# Substitutions in a minibinder against an exonuclease domain-containing protein

The starting design is a helical minibinder of 63 residues, modeled against an exonuclease domain-containing protein from Actinomycetota. All structures and outcomes here are computed, so any effect on binding is an estimate that no experiment has checked.

Target sequence: MSHHDYITLPHPRSTVQSMTSQELSTSTKTMRNVSFAVVDFETTGLNPEIDRIVQLAAVIVNGDGDIIDSFDTIVKPENPDEYQHGAEHIHGISAEQVSSGMPLRLALEKLWDISAGNVFTAHNAQFDLGFLHAESERVGINDHVEVHIDTLELSRRTTGADNTRRHNLLALCEHYGIERDKVHDAKSDATATAQLLMHLMKEIGVETPDQVAELFAP

Starting design: MSEELKKEAREIWNSYDEKAREKIIQNYKKYSGDQEDLTEEELFSELNEPFYEAVLFYDDRKQ

Structure prediction before any mutation:
Amino acid sequence: MSHHDYITLPHPRSTVQSMTSQELSTSTKTMRNVSFAVVDFETTGLNPEIDRIVQLAAVIVNGDGDIIDSFDTIVKPENPDEYQHGAEHIHGISAEQVSSGMPLRLALEKLWDISAGNVFTAHNAQFDLGFLHAESERVGINDHVEVHIDTLELSRRTTGADNTRRHNLLALCEHYGIERDKVHDAKSDATATAQLLMHLMKEIGVETPDQVAELFAP
Amino acid sequence: MSEELKKEAREIWNSYDEKAREKIIQNYKKYSGDQEDLTEEELFSELNEPFYEAVLFYDDRKQ
């Protein structure tokens, strides 16, 4: 295995399935055969060291923009005595829903299962990666993400000299005419981010599988 | 975000001193990924939900 082999998302229970730039070129002929795991989290706050994921979602979209799979769940933190509920006025998820949610370890295992072989994607991805890391450490799961796409970073590439365009998800959805079914719902926001990715790929000029590596965040 | 939550966020913001407001702005920059220095009017623009959220998420006790 050469040093050009990339692991897009490690599988927590098995050897990580990886896709390299070369594998993308040789194993896939059209954008329909490339897929992205678009991830979104709803959280109790902004600090992954103390705040918790209360909803997570992954939407699997191919390079033509078709949604081919999805997973979402309300998440129950593994240590309920330390859990401090918060931000319900933002995400709409009650403490009772959290207490009945999918245990964190299982939720992360399912997230990795659906994400295997897909390019990890998120809007302002360092936020989601930070929570993924913190929560994975709490339950002993390997959270290594070798490469990822950040639609906020991509939006900055497409702006050029226009420093007035905002890069938050709502503003970009307004700009591109992307409708959101339910604001601050992880699956709905992940779906909007997947549509945003399609618009940004078109503007950047990524049309073939061998160009997908150009989208990777530094 | 509802207009009621936006009004609540403005009231909360107005209740804070400059040190808390600066911390909220730093949290907003990290949360939104937007590193530009914006005026208060720009921060509270209609489409800038991450700033309203940063105000509503802020807990003085966690700082």

The binder meets the target mainly through helix 2, helix 4 and the residues between them. In helix 2, Tyr31 rests against target Leu46 and Phe127. Binder Leu47, in a loop, sits on target Leu170, Ala171 and Glu174. In helix 4, Leu56 and Phe57 lie against target Ile90 and its surroundings.

Each variant is built on the baseline, the best design so far, and compared with it. Substitutions are always in the binder.

## 1. Positions 28, 35 and 54

Changing tyrosine 28 to phenylalanine, glutamine 35 to tyrosine and alanine 54 to proline gives a far inferior score. Tyr28 only grazes target Arg166, Ala54 grazes target Leu46, and Gln35 has no lasting contact, yet the variant cannot be placed reliably. Proline may disrupt helix 4, although the three effects cannot be separated.

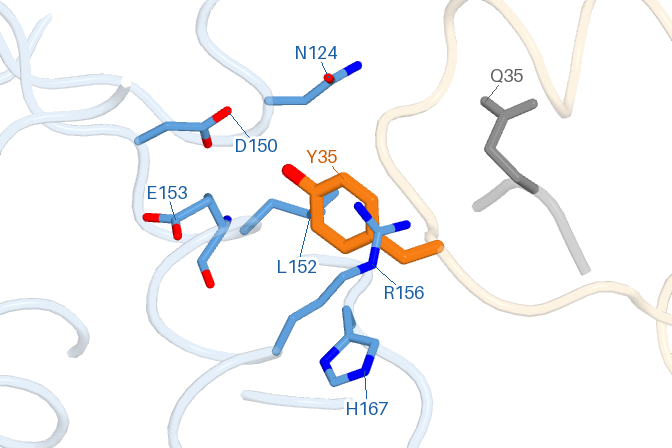
Glutamine 35 to tyrosine, overlaid on the baseline pose near target Leu152, Glu153 and Arg156, with the old side chain gray, the new one orange and target residues blue. These views use one predicted model apiece and draw its polar contacts as dashes; the description keeps to bonds found in a majority of the models.

## 2. Position 38

Leucine 38 to lysine is far inferior by the score. The loop leucine lightly touches target Arg166, and with lysine the binder's placement becomes uncertain. A positive charge beside the arginine may be unfavorable, or the leucine may help support the loop.

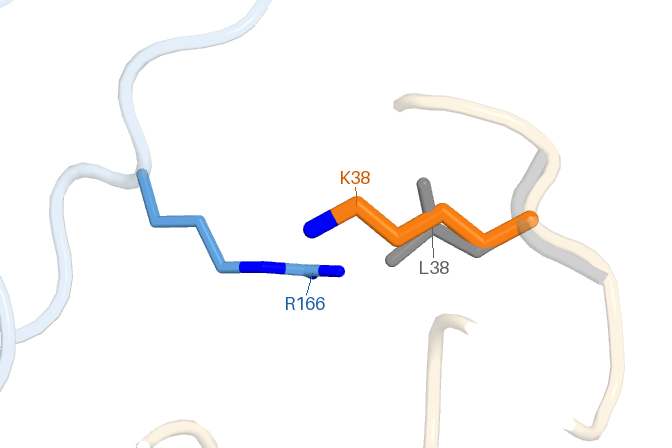
Leucine 38 to lysine, overlaid on the baseline pose beside target Arg166.

## 3. Position 33

With glycine 33 to leucine, the variant scores far below the baseline. This loop glycine hydrogen-bonds through its backbone to target Arg156, while the leucine variant has no dependable pose. Glycine allows tight turns and close approaches, either of which a bulky side chain could prevent.

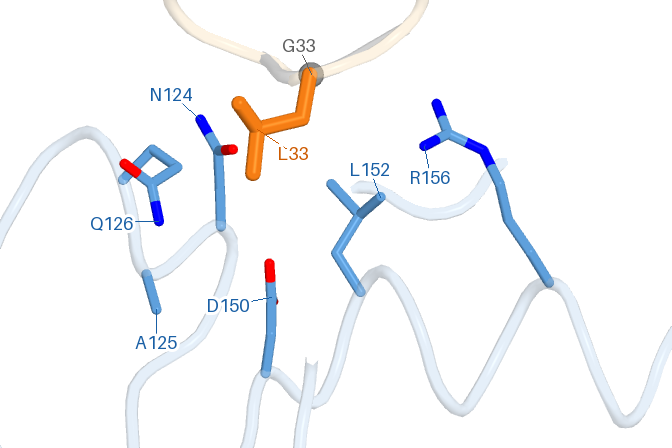
Glycine 33 to leucine, overlaid on the baseline pose near target Asn124, Leu152 and Arg156.

## 4. Positions 47, 49 and 53

Leucine 47 to methionine, glutamate 49 to arginine and glutamate 53 to leucine together score as far inferior. In the baseline, Leu47 covers the target's Leu170 patch and makes a backbone hydrogen bond to target Asn168. Glu49 also leans on target Leu170, and Glu53 hydrogen-bonds to target His184. The variant finds no clear position, perhaps because it alters nonpolar packing and removes two negative charges at once.

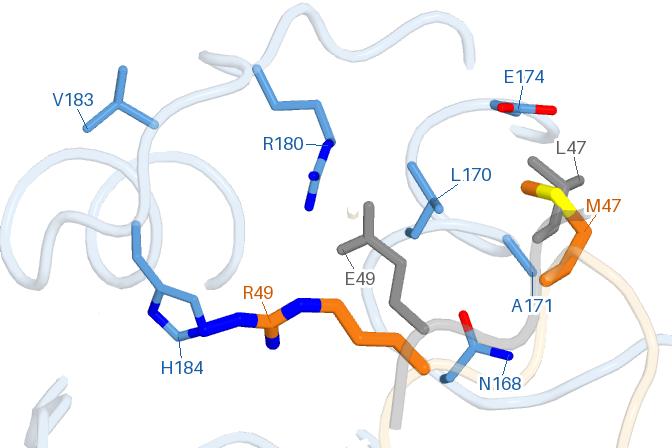
Leucine 47 to methionine and glutamate 49 to arginine, near target Asn168, Leu170, Glu174 and Arg180.

## 5. Position 48

The score is far inferior for asparagine 48 to leucine. Asn48, in the loop before helix 4, only brushes target Arg166 and Asn168, which does little to explain why the pose becomes unreliable. Its polar side chain may help shape the loop.

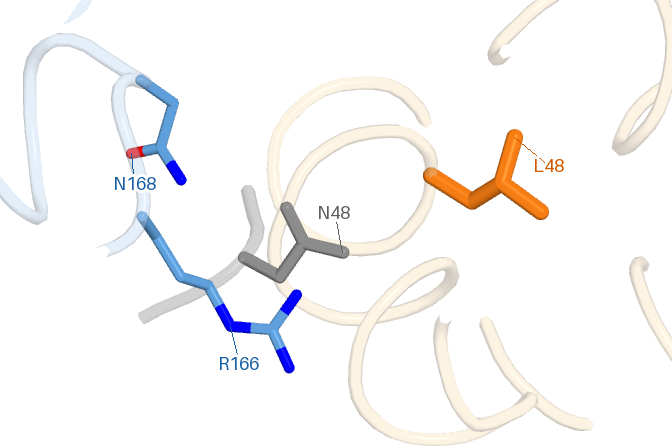
Asparagine 48 to leucine, overlaid on the baseline pose beside target Arg166 and Asn168.

## 6. Positions 27, 34 and 57

This variant combines asparagine 27 to tryptophan, aspartate 34 to tryptophan and phenylalanine 57 to tyrosine, and is far inferior by the score. Asn27 in helix 2 skims target Leu46, and Asp34 in the loop skims target Arg156 and Arg166. Phe57 nestles among target Thr44, Gly45, Leu46, Ala87 and Ile90. No convincing arrangement remains. All three side chains grow, so crowding is plausible, but none can be singled out.

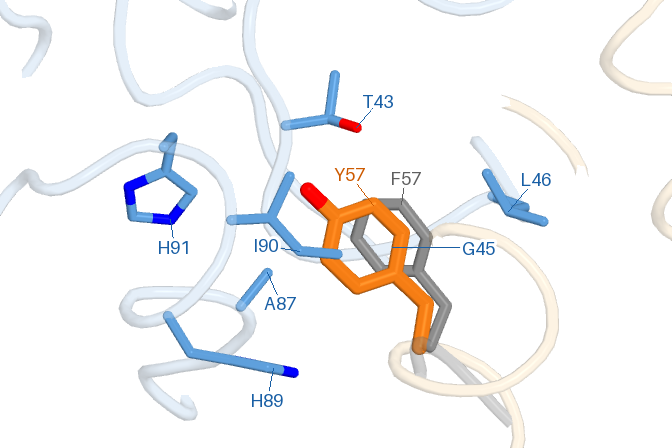
Phenylalanine 57 to tyrosine, overlaid on the baseline pose among target Gly45, Leu46, Ala87 and Ile90.

## 7. Position 32

Serine 32 to lysine leaves the design far inferior in score. The serine, at the end of helix 2, makes glancing contact with target Asn124 and Leu152. With lysine the binder has no well-defined position, possibly because a long, charged side chain does not fit there.

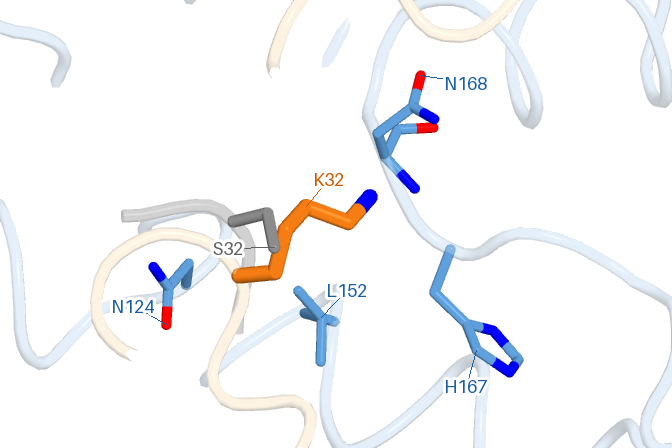
Serine 32 to lysine, overlaid on the baseline pose near target Asn124, Leu152 and Asn168.

## 8. Position 50

Proline 50 to isoleucine scores far below the baseline. Pro50 lies against target Asn168 near the start of helix 4, and without it the modeled pose is doubtful. Proline's ring may both supply that contact and set the backbone where the helix begins.

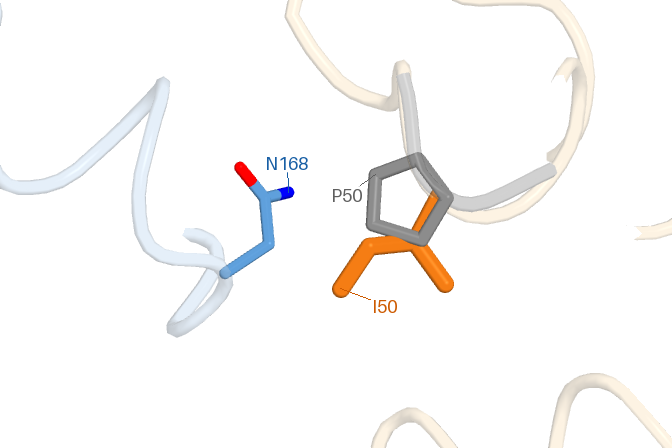
Proline 50 to isoleucine, beside target Asn168.

## 9. Position 31

For tyrosine 31 to serine, the result is far inferior by the score. Tyr31 presses against target Leu46 and Phe127, with a backbone hydrogen bond to target Asn124. The serine variant does not dock reliably. Serine could still make the backbone bond, so the missing aromatic surface is the likelier cause.

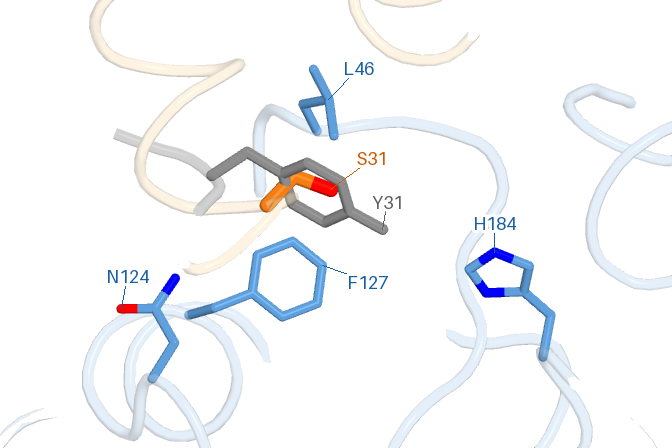
Tyrosine 31 to serine, with target Leu46, Asn124, Phe127 and His184.

## 10. Position 34

Aspartate 34 to glutamate is far superior by the score and becomes the baseline. Asp34 lightly touches target Arg156 and Arg166, whereas Glu34 grazes only Arg156. Binder Gln35 now rests on that arginine, and binder Tyr31 trades target Phe127 for target Asn47. The longer side chain keeps a negative charge near the arginines and may let the loop settle differently, but these small shifts do not fully explain so large a gain.

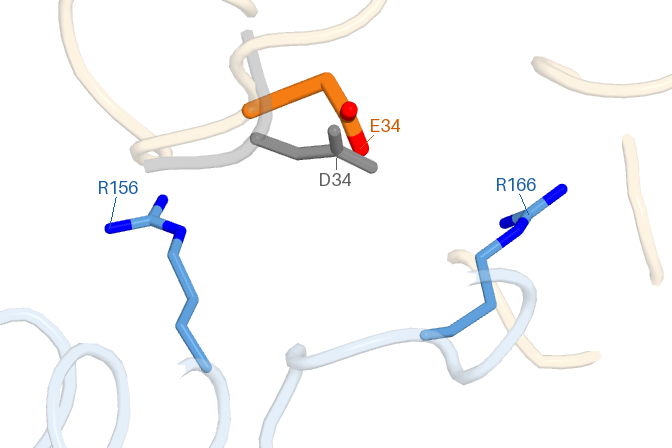
Aspartate 34 to glutamate, near target Arg156 and Arg166.

## 11. Positions 1, 49 and 56

Methionine 1 to tryptophan, glutamate 49 to lysine and leucine 56 to lysine make a variant that scores as far inferior. In the current baseline, Met1 brushes target Val183 and His184, Glu49 touches target Leu170 and forms a salt bridge with target Arg180, and Leu56 lies on target His89 and Ile90. The variant's placement is uncertain. Reversing the charge beside the arginine and adding charge at a nonpolar contact could both contribute.

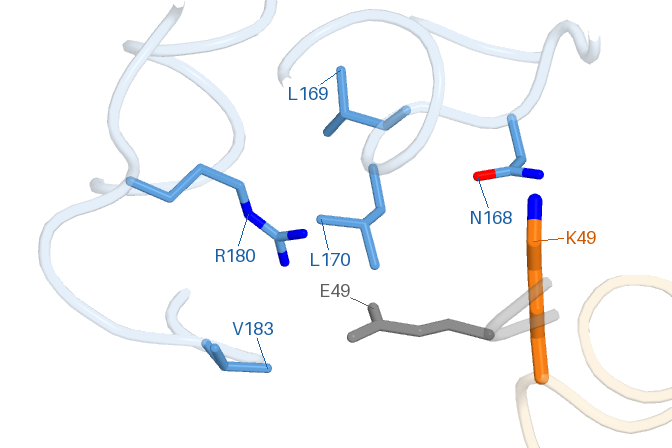
Glutamate 49 to lysine, overlaid on the baseline pose near target Leu170, Arg180 and Val183.

## 12. Positions 12, 30 and 46

With isoleucine 12 to leucine, lysine 30 to tryptophan and glutamate 46 to proline, the design is superior by the score, and all three substitutions are carried forward. Position 12 in helix 1 and loop position 46 have no persistent target contact before or after. Lys30 also has none in the preceding baseline, but Trp30 packs against target Leu46, Pro48, Gln126 and Phe127. It hydrogen-bonds to the backbone of target Leu46, and its own backbone bonds to target Asn124.

Elsewhere, binder Tyr31 returns from target Asn47 to Phe127, binder Glu53 meets target Ile90, and binder Asp60 hydrogen-bonds to the backbone of target Ala87. Binder Glu49 loses its salt bridge. Tryptophan's broad ring and hydrogen-bond donor suit this largely nonpolar patch, although no variant separates its effect from the other two.

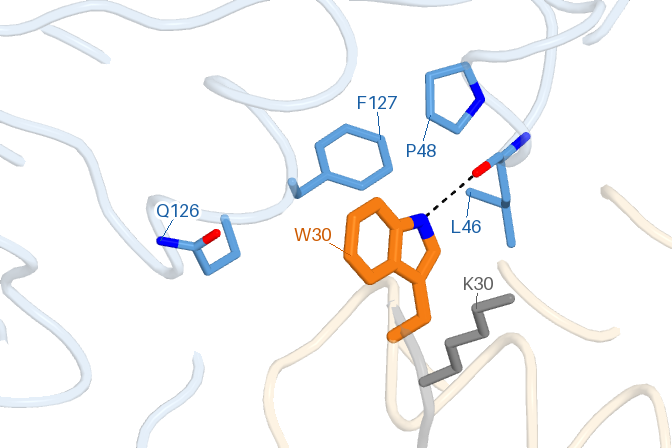
Lysine 30 to tryptophan, among target Leu46, Pro48, Gln126 and Phe127.

## 13. Position 57

Phenylalanine 57 to glutamate proves far inferior by the score. The ring occupies the pocket formed by target residues 44 to 46, Ala87 and Ile90, and no reliable pose survives its replacement. Glutamate probably gives up that packing while putting a charge where water has limited access.

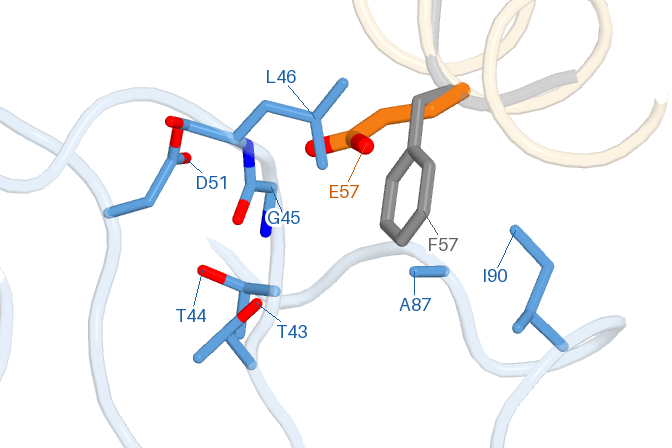
Phenylalanine 57 to glutamate, overlaid on the baseline pose near target Thr44, Leu46, Ala87 and Ile90.

## 14. Positions 34, 56 and 57

The score falls far below the baseline with glutamate 34 to phenylalanine, leucine 56 to isoleucine and phenylalanine 57 to alanine. In this baseline, Glu34 forms a salt bridge with target Arg166, Leu56 rests on target His89, and Phe57 fills its pocket. The variant cannot be positioned with confidence. Losing the charge pair and emptying the pocket are both plausible causes, and the part played by isoleucine is unknown.

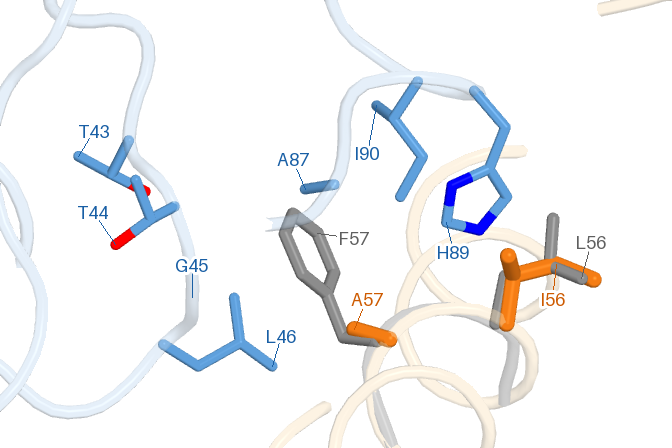
Phenylalanine 57 to alanine and leucine 56 to isoleucine, overlaid on the baseline pose near target Leu46, Ala87, His89 and Ile90.

## 15. Position 53

Glutamate 53 to asparagine is inferior by the score. Both side chains pack against target Ile90 from helix 4, but the variant loses the distant salt bridge between binder Glu34 and target Arg166. The local contacts do not explain this. Asparagine's lack of charge or weaker preference for helices may matter.

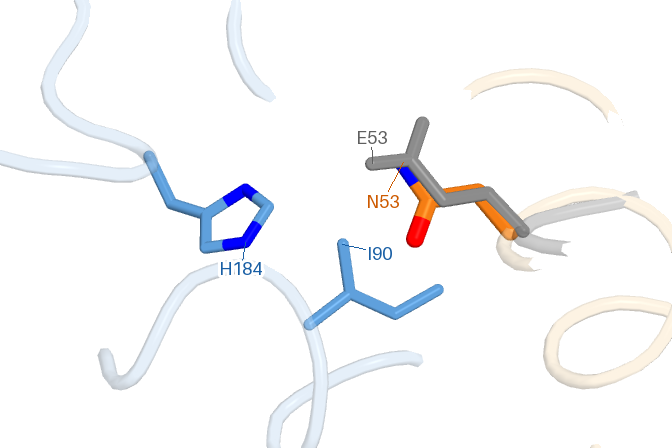
Glutamate 53 to asparagine, with target Ile90 and His184.

## 16. Positions 38, 50 and 56

Together, leucine 38 to isoleucine, proline 50 to glycine and leucine 56 to serine are far inferior by the score. Position 38 loses its faint contact with target Arg166 and position 50 leaves target Asn168, while Ser56 still touches target His89. Binder Gln35 also slips off target Arg156, and binder Phe57 off target Thr44. A looser helix 4 would fit these losses, though no single substitution can be blamed.

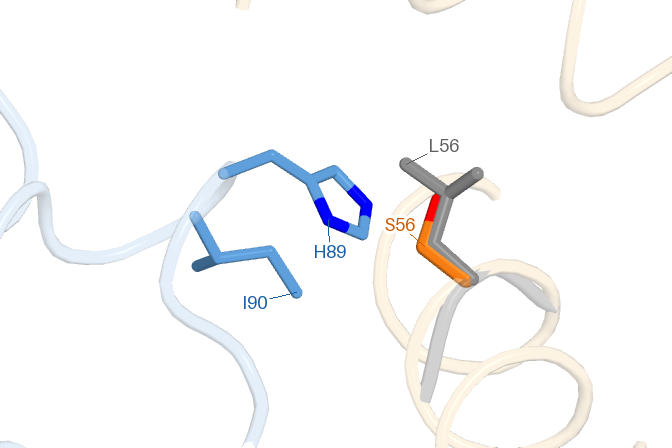
Leucine 56 to serine, beside target His89 and Ile90.

## The best design

Variant 12 is the best overall, far superior to the start by the score and with a confidently predicted interface. It carries Leu12, Trp30, Glu34 and Pro46.

Final sequence: MSEELKKEARELWNSYDEKAREKIIQNYKWYSGEQEDLTEEELFSPLNEPFYEAVLFYDDRKQ

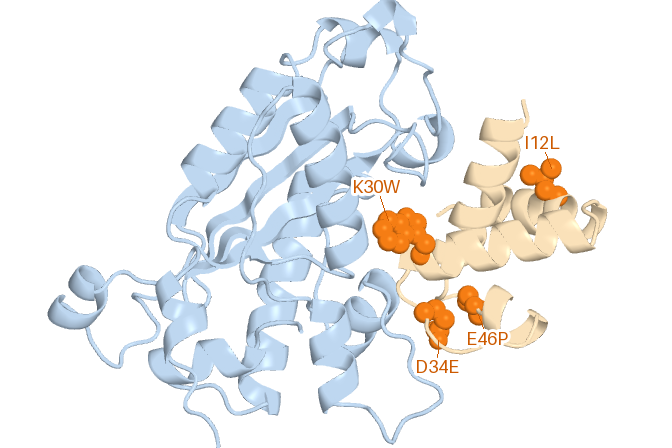
The whole final complex, with the target pale blue, the binder pale orange and side chains that differ from the start as orange spheres.

## What the target wants from a binder

The predictions favor aromatic side chains on either side of target Leu46. Binder Tyr31 and Trp30 cover the side toward target Phe127, and binder Phe57 fills the pocket toward target Ala87 and Ile90. Serine at 31 and glutamate at 57 are each strongly disfavored, while the evidence for Trp30 comes from a combined change.

Near target Arg156 and Arg166, the models prefer glutamate to aspartate at binder position 34, with glycine at 33. They also favor binder Asn48 and Pro50 beside target Asn168, and Glu53 over asparagine. Binder Leu47 on target Leu170 and binder Leu56 on target His89 add nonpolar packing, though neither is varied alone. Binder Asp60 and Arg61 add hydrogen bonds to the target backbone around residues 84 to 87, and Arg61 pairs with target Asp51, but neither is tested.

The predictions argue against lysine at binder positions 32 and 38, and against bulky nonpolar replacements at 33, 48 and 50. Even a residue that hardly touches the target can be costly to replace, possibly because it shapes the loops that hold the main contacts in place.